The site on this target sets a mixed chemical problem. Oily side chains on its strands lie beside histidines, threonines and acidic residues, and backbone groups along the strands and loops can still form hydrogen bonds. A binder must cover the oily parts without leaving the polar parts unsatisfied. The target is the Zn-ribbon domain-containing OB-fold protein from Halomicroarcula marina, and the binder is a small helical protein. Every structure and outcome here is computed, not measured, so read each effect on binding as a prediction.

Target sequence: MSPDQDQRRGHDAFLDAVDADDAFYVECSNGHGSLPPRRACPHCGDQQLAERSLPETGRVQAHTVVHVPTEEFAGRAPYVTAIADFGPVTLTGLVVDSRAEDVENGMTVAVDTDETPEGDTSALVFVPR

Starting binder, the first parent sequence: SSEFEEAKKIFDKLVGNYSPEERKELFKIFLDLFREIRKAGRKLSGEEVSRIVEKVLRRHGYDPEEFLKDPEYFQFYLAIQILAHKIAQVLNNQ

The predicted pose of the binder on its target:
């Protein structure tokens, strides 16, 4: 049996798993964690990949406020984006359920999904713990 | 420069999940962001930094409007915004 033929791939698969409360990352045989799930490890090219449960929380490593310059997006900006360390992987997403001034490095967050600021696709978000 | 090396450390943290080929493209964007922000020669507002991001992304063949419609490209757009704002912080702390 070849597990690579049954593995979930792409960012959409990761977001679906977050929605299903089954968030995961992939780990190669050399111990590198990565997302989105790809056919090969982006660090070393190893194709022996296994799904692992994503830790329930991560820590914000960096954040900023994003300003959208066009008037079509005025009702959605400004918004906060962050990089969060979940141990085996780092993730980038929007910070929700928090005022921008309350977001700080070291903050504990959990993953969720929400619509993009334009409202037409899903995005990875971080919810304060 | 020490400013460049400090900005490079931020870049290295951001690209952890990308392939070597993707990292090369991202590094070209990083260099362009660093150059544009340094060229301004003054403290930039958050909005001005965000506008530089969009200018640089268009220069590299990306359409920022399309990033808002695709979750994977949206992740990339957000990461580049973080990188640019951190570069600006490094350069404006003089």
């Amino acid at each position: 049996m070849s597990p690579d033929q049954d593995q979930r791939r792409g960012h959409d698969a990761f977001l679906d798993a977050v929605d299903a409360d089954d968030a995961f990352y992939v780990e190669c045989s050399n111990g590198h964690g990565s997302l989105p799930p790809r056919r090969a490890c982006p660090h070393c090219g190893d194709q022996q990949l296994a799904e692992r449960s994503l830790p329930e929380t991560g820590r914000v490593q960096a954040h900023t406020v994003v300003h959208v310059p066009t008037e079509e997006f005025a009702g959605r900006a400004p918004y906060v984006t962050a990089i969060a360390d979940f141990g085996p992987v780092t993730l980038t997403g929007l910070v929700v359920d928090s005022r921008a001034e309350d977001v700080e490095n070291g903050m504990t967050v959990a993953v969720d999904t929400d619509e993009t600021p334009e409202g037409d696709t899903s995005a990875l978000v971080f919810v304060p713990r | 420069s020490s400013e460049f090396e400090e900005a490079k450390k931020i870049f290295d943290k951001l690209v952890g999940n990308y392939s070597p080929e993707e990292r090369k493209e991202l590094f070209k964007i990083f260099l362009d962001l660093f150059r544009e922000i340094r060229k301004a020669g003054r403290k930039l507002s958050g909005e001005e930094v965000s506008r530089i991001v969009e200018k640089v992304l268009r220069r590299h063949g990306y359409d920022p409007e399309e990033f808002l419609k695709d979750p994977e490209y949206f992740q990339f757009y957000l990461a580049i915004q973080i990188l640019a704002h951190k570069i600006a912080q490094v350069l404006n702390n003089q």

## Trial 1: the start of helix 5

Q: Pro71 opens the binder's helix 5 and Phe74 lies one turn along. What does p.Pro71Asn/p.Phe74Val do?

A: Predicted binding is about unchanged, and the parent sequence stays. Pro71 touches the target's Leu15 and Thr121; Asn71 keeps only Leu15. Phe74 covers target Leu94, Thr116, Pro117 and Ala123, whereas the smaller Val74 meets only Phe73. Binder Ser50 also loses its hydrogen bond to the backbone of target His67. These losses would suggest a weaker interface, so the contacts don't explain the level result.

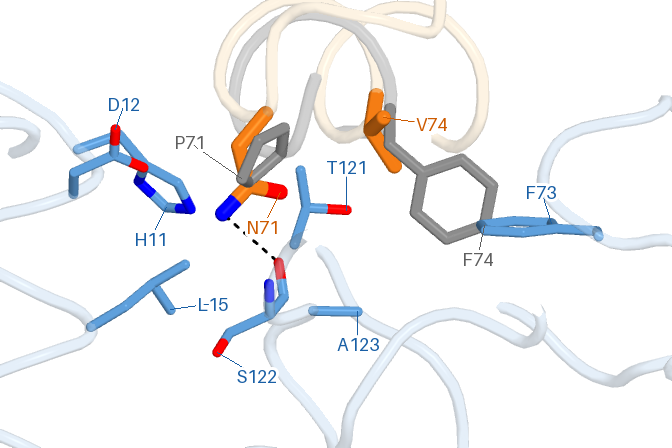
Close-up of p.Pro71Asn/p.Phe74Val, with the old side chains gray, the new ones orange and target residues, including His11, Leu15, Phe73 and Thr121, blue. Dashes in these pictures mark polar contacts in a single prediction; the description keeps to bonds found in a majority of the models.

## Trial 2: helices 3, 4 and 5

Q: Ser50 is in helix 3, Leu68 in helix 4 and Pro71 at the start of helix 5. What follows from p.Ser50Asp/p.Leu68Val/p.Pro71Gly?

A: The modelled interface improves, and all three mutations are carried forward. Ser50 hydrogen-bonds to the backbone of target His67; Asp50 does so with both His67 and Val68. Val68 keeps Leu68's contact with target Phe73 and exchanges Glu118 for Glu72. Gly71 only grazes His11, giving up Leu15 and Thr121. The extra hydrogen bonding of Asp50 may help, but the trial doesn't separate the three mutations.

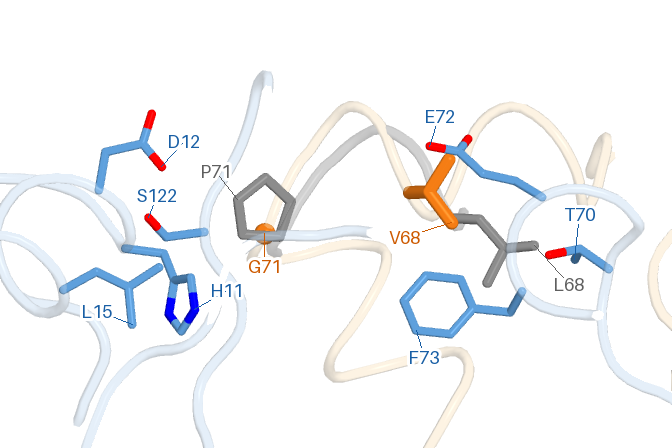
Close-up of p.Leu68Val/p.Pro71Gly with target residues including His11, Leu15, Glu72 and Phe73.

## Trial 3: the middle of helix 5

Q: Tyr77 and Ala79 sit mid-helix. How does p.Tyr77Met/p.Ala79Lys fare?

A: It scores level with the parent sequence, which is kept. The Tyr77 side chain touches target Thr70 and hydrogen-bonds to its backbone; Met77 loses both and rests on Phe73 instead. Lys79 settles against target Thr92, which Ala79 hardly reaches. The new contacts may roughly offset the lost hydrogen bond.

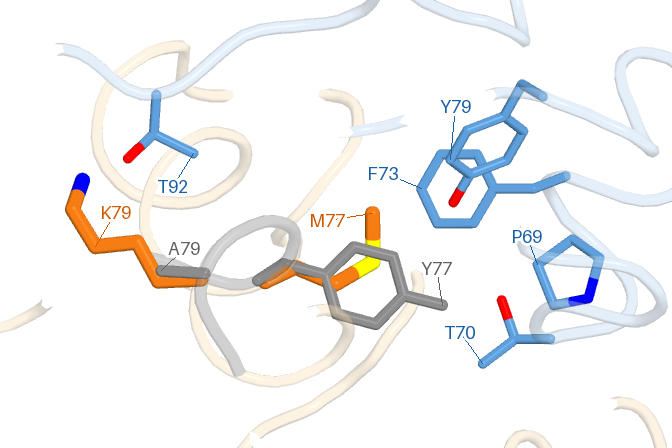
Close-up of p.Tyr77Met/p.Ala79Lys with target residues Pro69, Thr70, Phe73, Tyr79 and Thr92.

## Trial 4: two small polar residues

Q: Gly71 now opens helix 5, and Ile82 lies farther along it. What is the effect of p.Gly71Ser/p.Ile82Thr?

A: This pair is predicted to boost binding, and the parent sequence takes on both. Gly71 barely meets the target. Ser71 hydrogen-bonds to target His11 and Asp12, and its backbone bonds to Thr121. Ile82 lies against target Thr64, Thr81, Ala82 and Ile83; Thr82 keeps Ile83 and gains a hydrogen bond to Thr81. Small polar side chains probably suit these polar neighbors, though either mutation could be responsible for the gain.

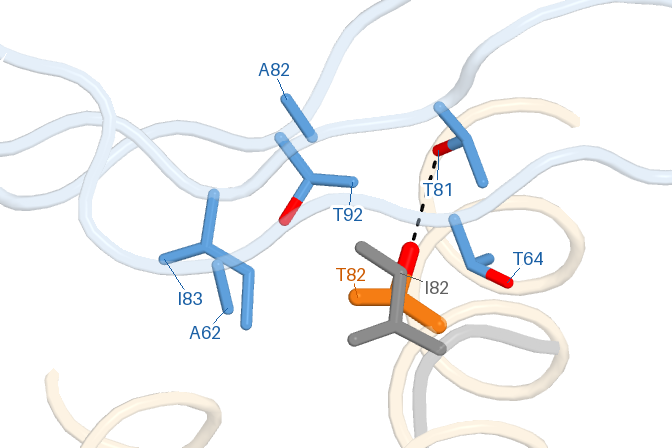
Close-up of p.Ile82Thr with target residues Ala62, Thr64, Thr81, Ala82, Ile83 and Thr92.

## Trial 5: changing charge along helix 5

Q: Gln75 is near the start of helix 5 and Lys86 near its end. What does p.Gln75Glu/p.Lys86Gln do?

A: A further predicted gain results, and both mutations enter the parent sequence. Gln75 touches target His11 and Thr92 and hydrogen-bonds to the backbone of Thr92. Glu75 keeps the two neighbors but directs its hydrogen bond to His11. Gln86 retains Lys86's contact with target Ala62 and its hydrogen bond to the His63 backbone. An acidic side chain may suit His11, which can carry positive charge, but the two mutations are not tested apart.

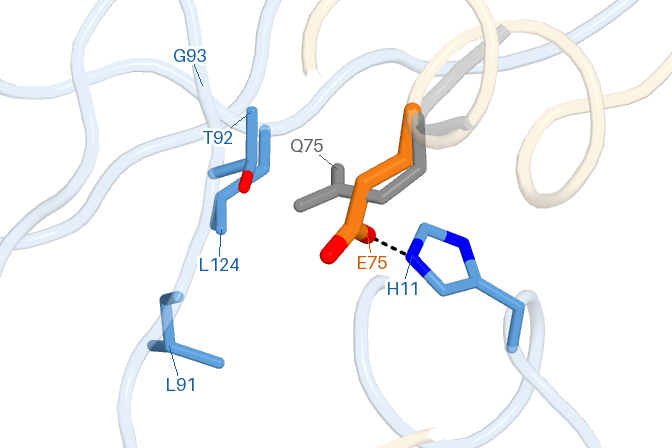
Close-up of p.Gln75Glu with target residues His11, Leu91, Thr92, Gly93 and Leu124.

## Trial 6: less polar side chains

Q: What happens in helix 5 with p.Ser71Ile/p.Tyr77Phe?

A: The modelled interface deteriorates badly, and the parent sequence stands. Ile71 gains oily contact with target Leu15 and Ala123, but Ser71's hydrogen bonds to His11 and Asp12 disappear, as does the backbone one to Thr121. Phe77 adds contact with target Phe73 yet loses Tyr77's hydrogen bond to the Thr70 backbone. A likely reason is that the extra oily surface doesn't repay the lost hydrogen bonds; the share of each mutation is unknown.

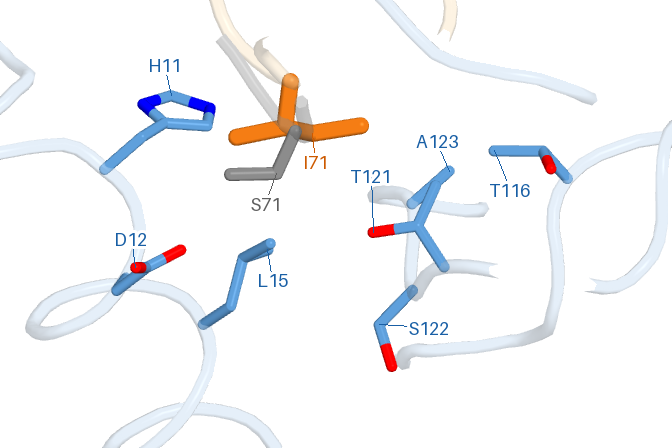
Close-up of p.Ser71Ile with target residues including His11, Asp12, Leu15, Thr121 and Ala123.

## Trial 7: one side chain smaller, one larger

Q: Leu14 is in helix 1, Tyr77 in helix 5. How does p.Leu14Ala/p.Tyr77Trp compare?

A: It is inferior by the score, so the parent sequence remains. Leu14 rests on target Ile83, which Ala14 scarcely reaches. Trp77 keeps Pro69 and Thr70 and adds Phe73, but Tyr77's hydrogen bond to the Thr70 backbone is gone. Lost oily contact at position 14 and the lost hydrogen bond at 77 could each contribute.

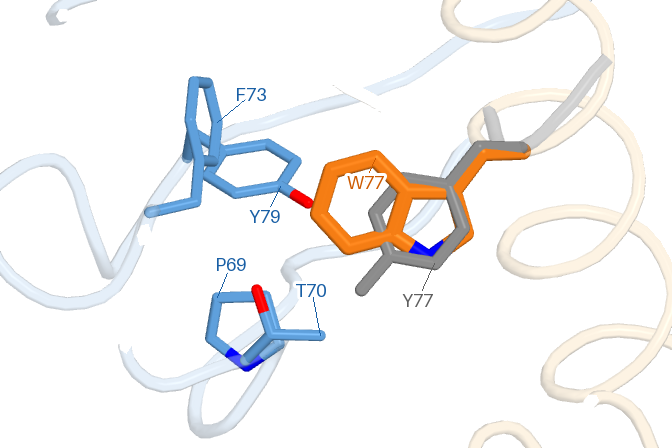
Close-up of p.Tyr77Trp with target residues Pro69, Thr70, Phe73 and Tyr79.

## Trial 8: helix 4 and Leu78

Q: Pro64 and Glu65 belong to helix 4, and Leu78 to helix 5. What does p.Pro64Glu/p.Glu65Gly/p.Leu78Ile do?

A: There is no real predicted change, and the parent sequence is retained. Glu65 sits near target Glu72, like charge facing like. Gly65 removes that clash, but Glu64 brings a new negative charge close to target Glu71 and Glu72. Ile78 keeps Leu78's contacts with target Thr81, Gly93 and Leu94, exchanging Tyr79 for Thr92. One repulsion probably replaces another, while Ile78 covers much the same surface.

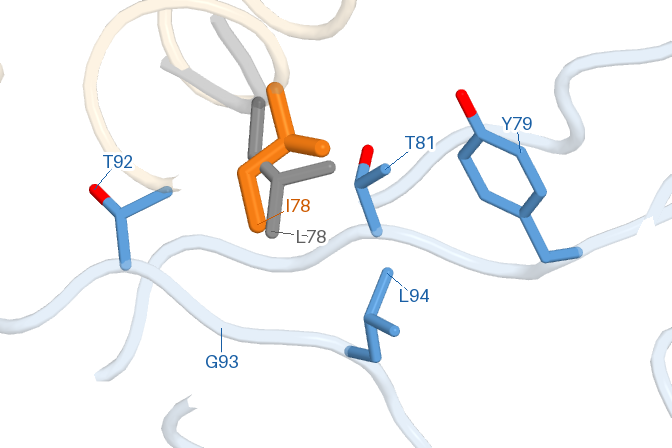
Close-up of p.Leu78Ile with target residues Tyr79, Thr81, Thr92, Gly93 and Leu94.

## Trial 9: a charge at position 78

Q: Arg51 is in helix 3. What is the result of p.Arg51Phe/p.Leu78Glu?

A: A large predicted loss; neither mutation is kept. Phe51 rests on target Val68, which Arg51 hardly touches, so that position gains contact. Glu78 still lies against target Thr81, Gly93 and Leu94 but drops Tyr79. Placing a charge against oily Leu94 is a plausible cause, though the pairing leaves some doubt.

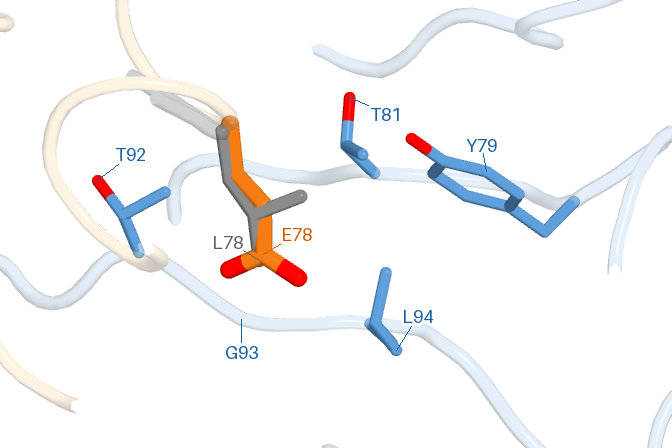
Close-up of p.Leu78Glu with target residues Tyr79, Thr81, Thr92, Gly93 and Leu94.

## Trial 10: a loop and a helix face

Q: Asn17 lies in the loop after helix 1, and Ala79 in helix 5. What comes of p.Asn17Gln/p.Ala79Phe?

A: The new sequence is superior by the score and becomes the parent sequence. Asn17 touches target Leu35 and hydrogen-bonds to the backbones of Leu35 and Thr90. The longer Gln17 leaves Leu35, lies against Thr90 and hydrogen-bonds to Thr92. Phe79 keeps Ala79's contact with target Thr92 and adds Ile83. The larger aromatic surface may help, but credit can't be divided between the mutations.

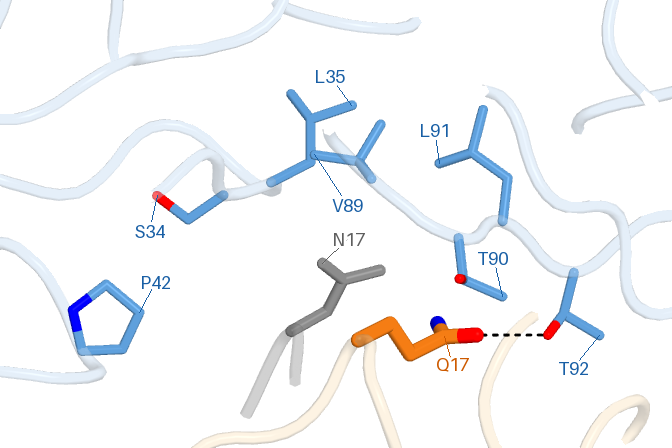
Close-up of p.Asn17Gln with target residues including Leu35, Pro42, Thr90 and Thr92.

## Trial 11: two leucines replaced

Q: What does p.Leu14Pro/p.Leu78Ala do in helices 1 and 5?

A: Predicted binding falls sharply, and the parent sequence is unchanged. Leu14 covers target Ala62 and Ile83; Pro14 loses both, leaving a backbone hydrogen bond to Thr90. Ala78 holds on to Thr81 but gives up Tyr79, Gly93 and Leu94. Nearby, Gln17 loses its hydrogen bond to target Thr92. The lost oily surface is a reasonable explanation, without showing which leucine matters more.

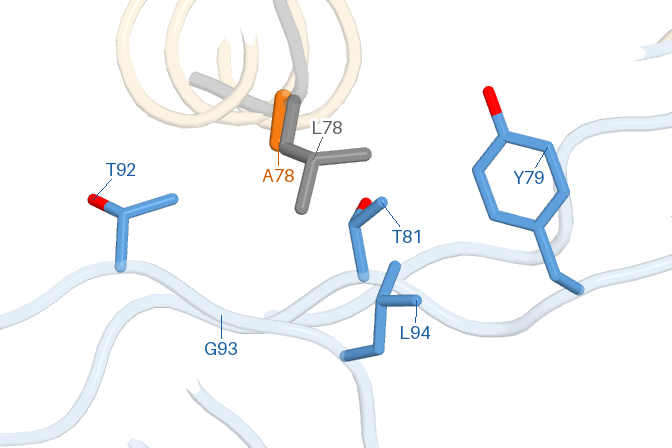
Close-up of p.Leu78Ala with target residues Tyr79, Thr81, Thr92, Gly93 and Leu94.

## Trial 12: three polar contacts

Q: Glu22 is in helix 2, Glu75 and His85 in helix 5. How does p.Glu22Ile/p.Glu75Ser/p.His85Met rank?

A: It ranks level with the parent sequence, which is kept. Glu22 pairs with target Arg38, while Ile22 has no lasting contact; binder Glu72 takes over that charge pairing. Ser75 keeps the hydrogen bond to the Thr92 backbone but loses His11. Met85 still touches target Thr64 without His85's hydrogen bond. The substitute charge pairing may soften the losses.

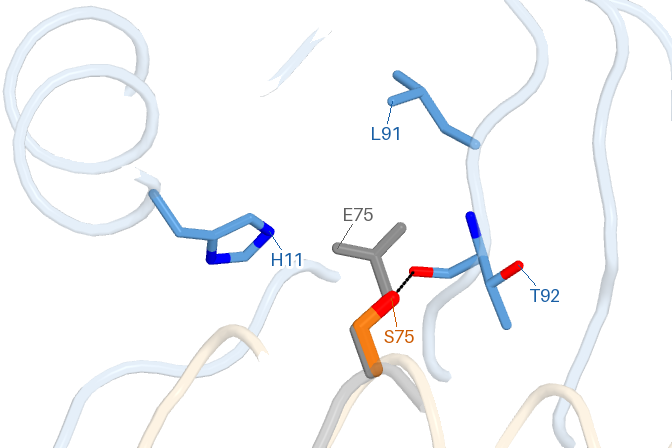
Close-up of p.Glu75Ser with target residues His11, Leu91 and Thr92.

## Trial 13: helix 3 with helix 5

Q: What is the effect of p.Asp50Met/p.Glu75Asn/p.Leu78Val?

A: The triple mutation is predicted to diminish binding, and the parent sequence holds. Met50 touches target Val66 but loses Val68 and Asp50's hydrogen bonds to the backbones of His67 and Val68. Asn75 keeps its place by His11 and Thr92 without the hydrogen bond to His11. Val78 still covers Thr81, Gly93 and Leu94. The lost hydrogen bonds are a likely factor, but the three mutations can't be ranked.

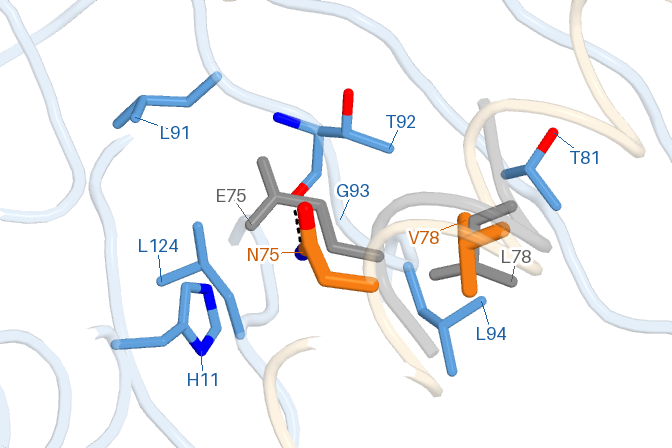
Close-up of p.Leu78Val/p.Glu75Asn with target residues including His11, Thr81, Thr92 and Leu94.

## Trial 14: position 14 once more

Q: What does p.Leu14Gln/p.Arg51Trp do in helices 1 and 3?

A: The score gives a plain predicted loss, and the parent sequence stays. Gln14 keeps target Ile83 but loses Ala62. Trp51 touches Val68, just as Arg51 does, so its bulk brings no new neighbor. Binder Gln86 also loses Ala62 and its hydrogen bond to the His63 backbone. A polar side chain probably fits poorly against the oily pair Ala62 and Ile83.

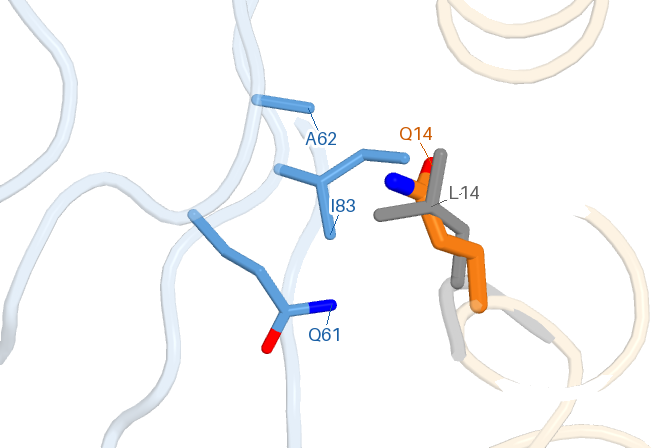
Close-up of p.Leu14Gln with target residues Gln61, Ala62 and Ile83.

## Trial 15: one oilier, one more polar

Q: How does p.Asp50Leu/p.Phe74Tyr change helices 3 and 5?

A: It makes the modelled interface worse, and neither mutation is adopted. Leu50 keeps only target Val66, losing the hydrogen bonds to the His67 and Val68 backbones. Tyr74 retains Phe73, Thr116 and Ala123 and gains Pro117, but leaves Leu94. Leucine can't replace the hydrogen bonds of Asp50, which may explain part of the loss.

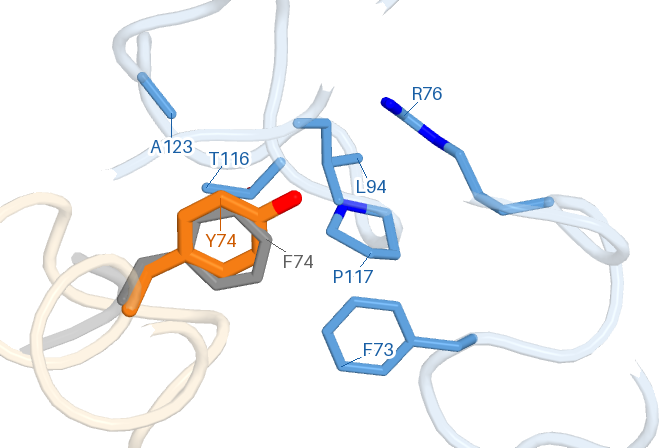
Close-up of p.Phe74Tyr with target residues including Phe73, Leu94, Thr116, Pro117 and Ala123.

## Trial 16: positions 71 and 79

Q: What does p.Ser71Asn/p.Phe79Ile do within helix 5?

A: The predicted loss is large, and the parent sequence is kept. Asn71 still hydrogen-bonds to target Asp12 and gains Leu15, but loses the hydrogen bond to His11 and the backbone one to Thr121. Ile79 keeps Thr92 and gives up Ile83. Gln17 also loses Thr90 and Thr92. Less hydrogen bonding and less aromatic surface may both contribute.

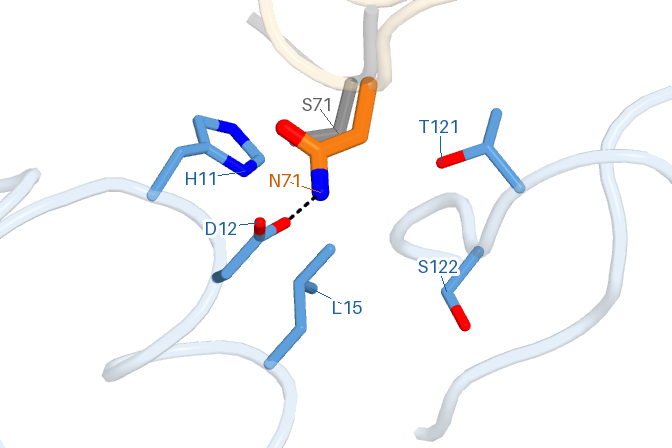
Close-up of p.Ser71Asn with target residues His11, Asp12, Leu15, Thr121 and Ser122.

## What this target wants

The overall best is the parent sequence set in trial 10, with a large predicted gain over the starting binder.

Best sequence: SSEFEEAKKIFDKLVGQYSPEERKELFKIFLDLFREIRKAGRKLSGEEVDRIVEKVLRRHGYDPEEFVKDSEYFEFYLFIQTLAHQIAQVLNNQ

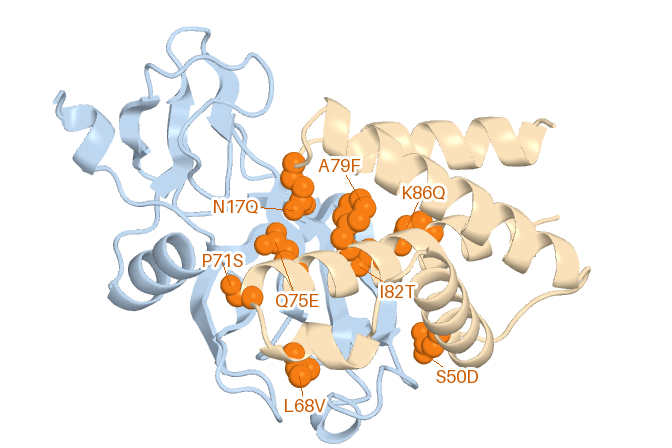
The whole complex, with the target pale blue, the binder pale orange and the side chains that differ from the starting binder shown as orange spheres.

The predictions favor a binder whose helix 5 carries most of the interface, supported by helices 1 and 3. Position 78 wants a mid-sized oily side chain: leucine serves, isoleucine ranks level in company, and the sets with alanine or glutamate fall far behind. Position 14 favors leucine over alanine, glutamine or proline. Phenylalanine suits 79, and no replacement at 74 improves on it.

Polar positions matter as much. Serine at 71 suits His11 and Asp12 of the target better than isoleucine or asparagine appears to. Aspartate at 50 reaches backbone groups that methionine and leucine can't. Tyrosine at 77 is worth keeping for its hydrogen bond, although methionine there ranks level. Position 75 is more tolerant: glutamate arrives with a gain, yet a set containing serine holds even.

What to avoid is oily bulk that costs hydrogen bonds, charge placed against Leu94, and shrinking the leucines. Since every trial combines mutations, these remain leanings, best checked one mutation at a time.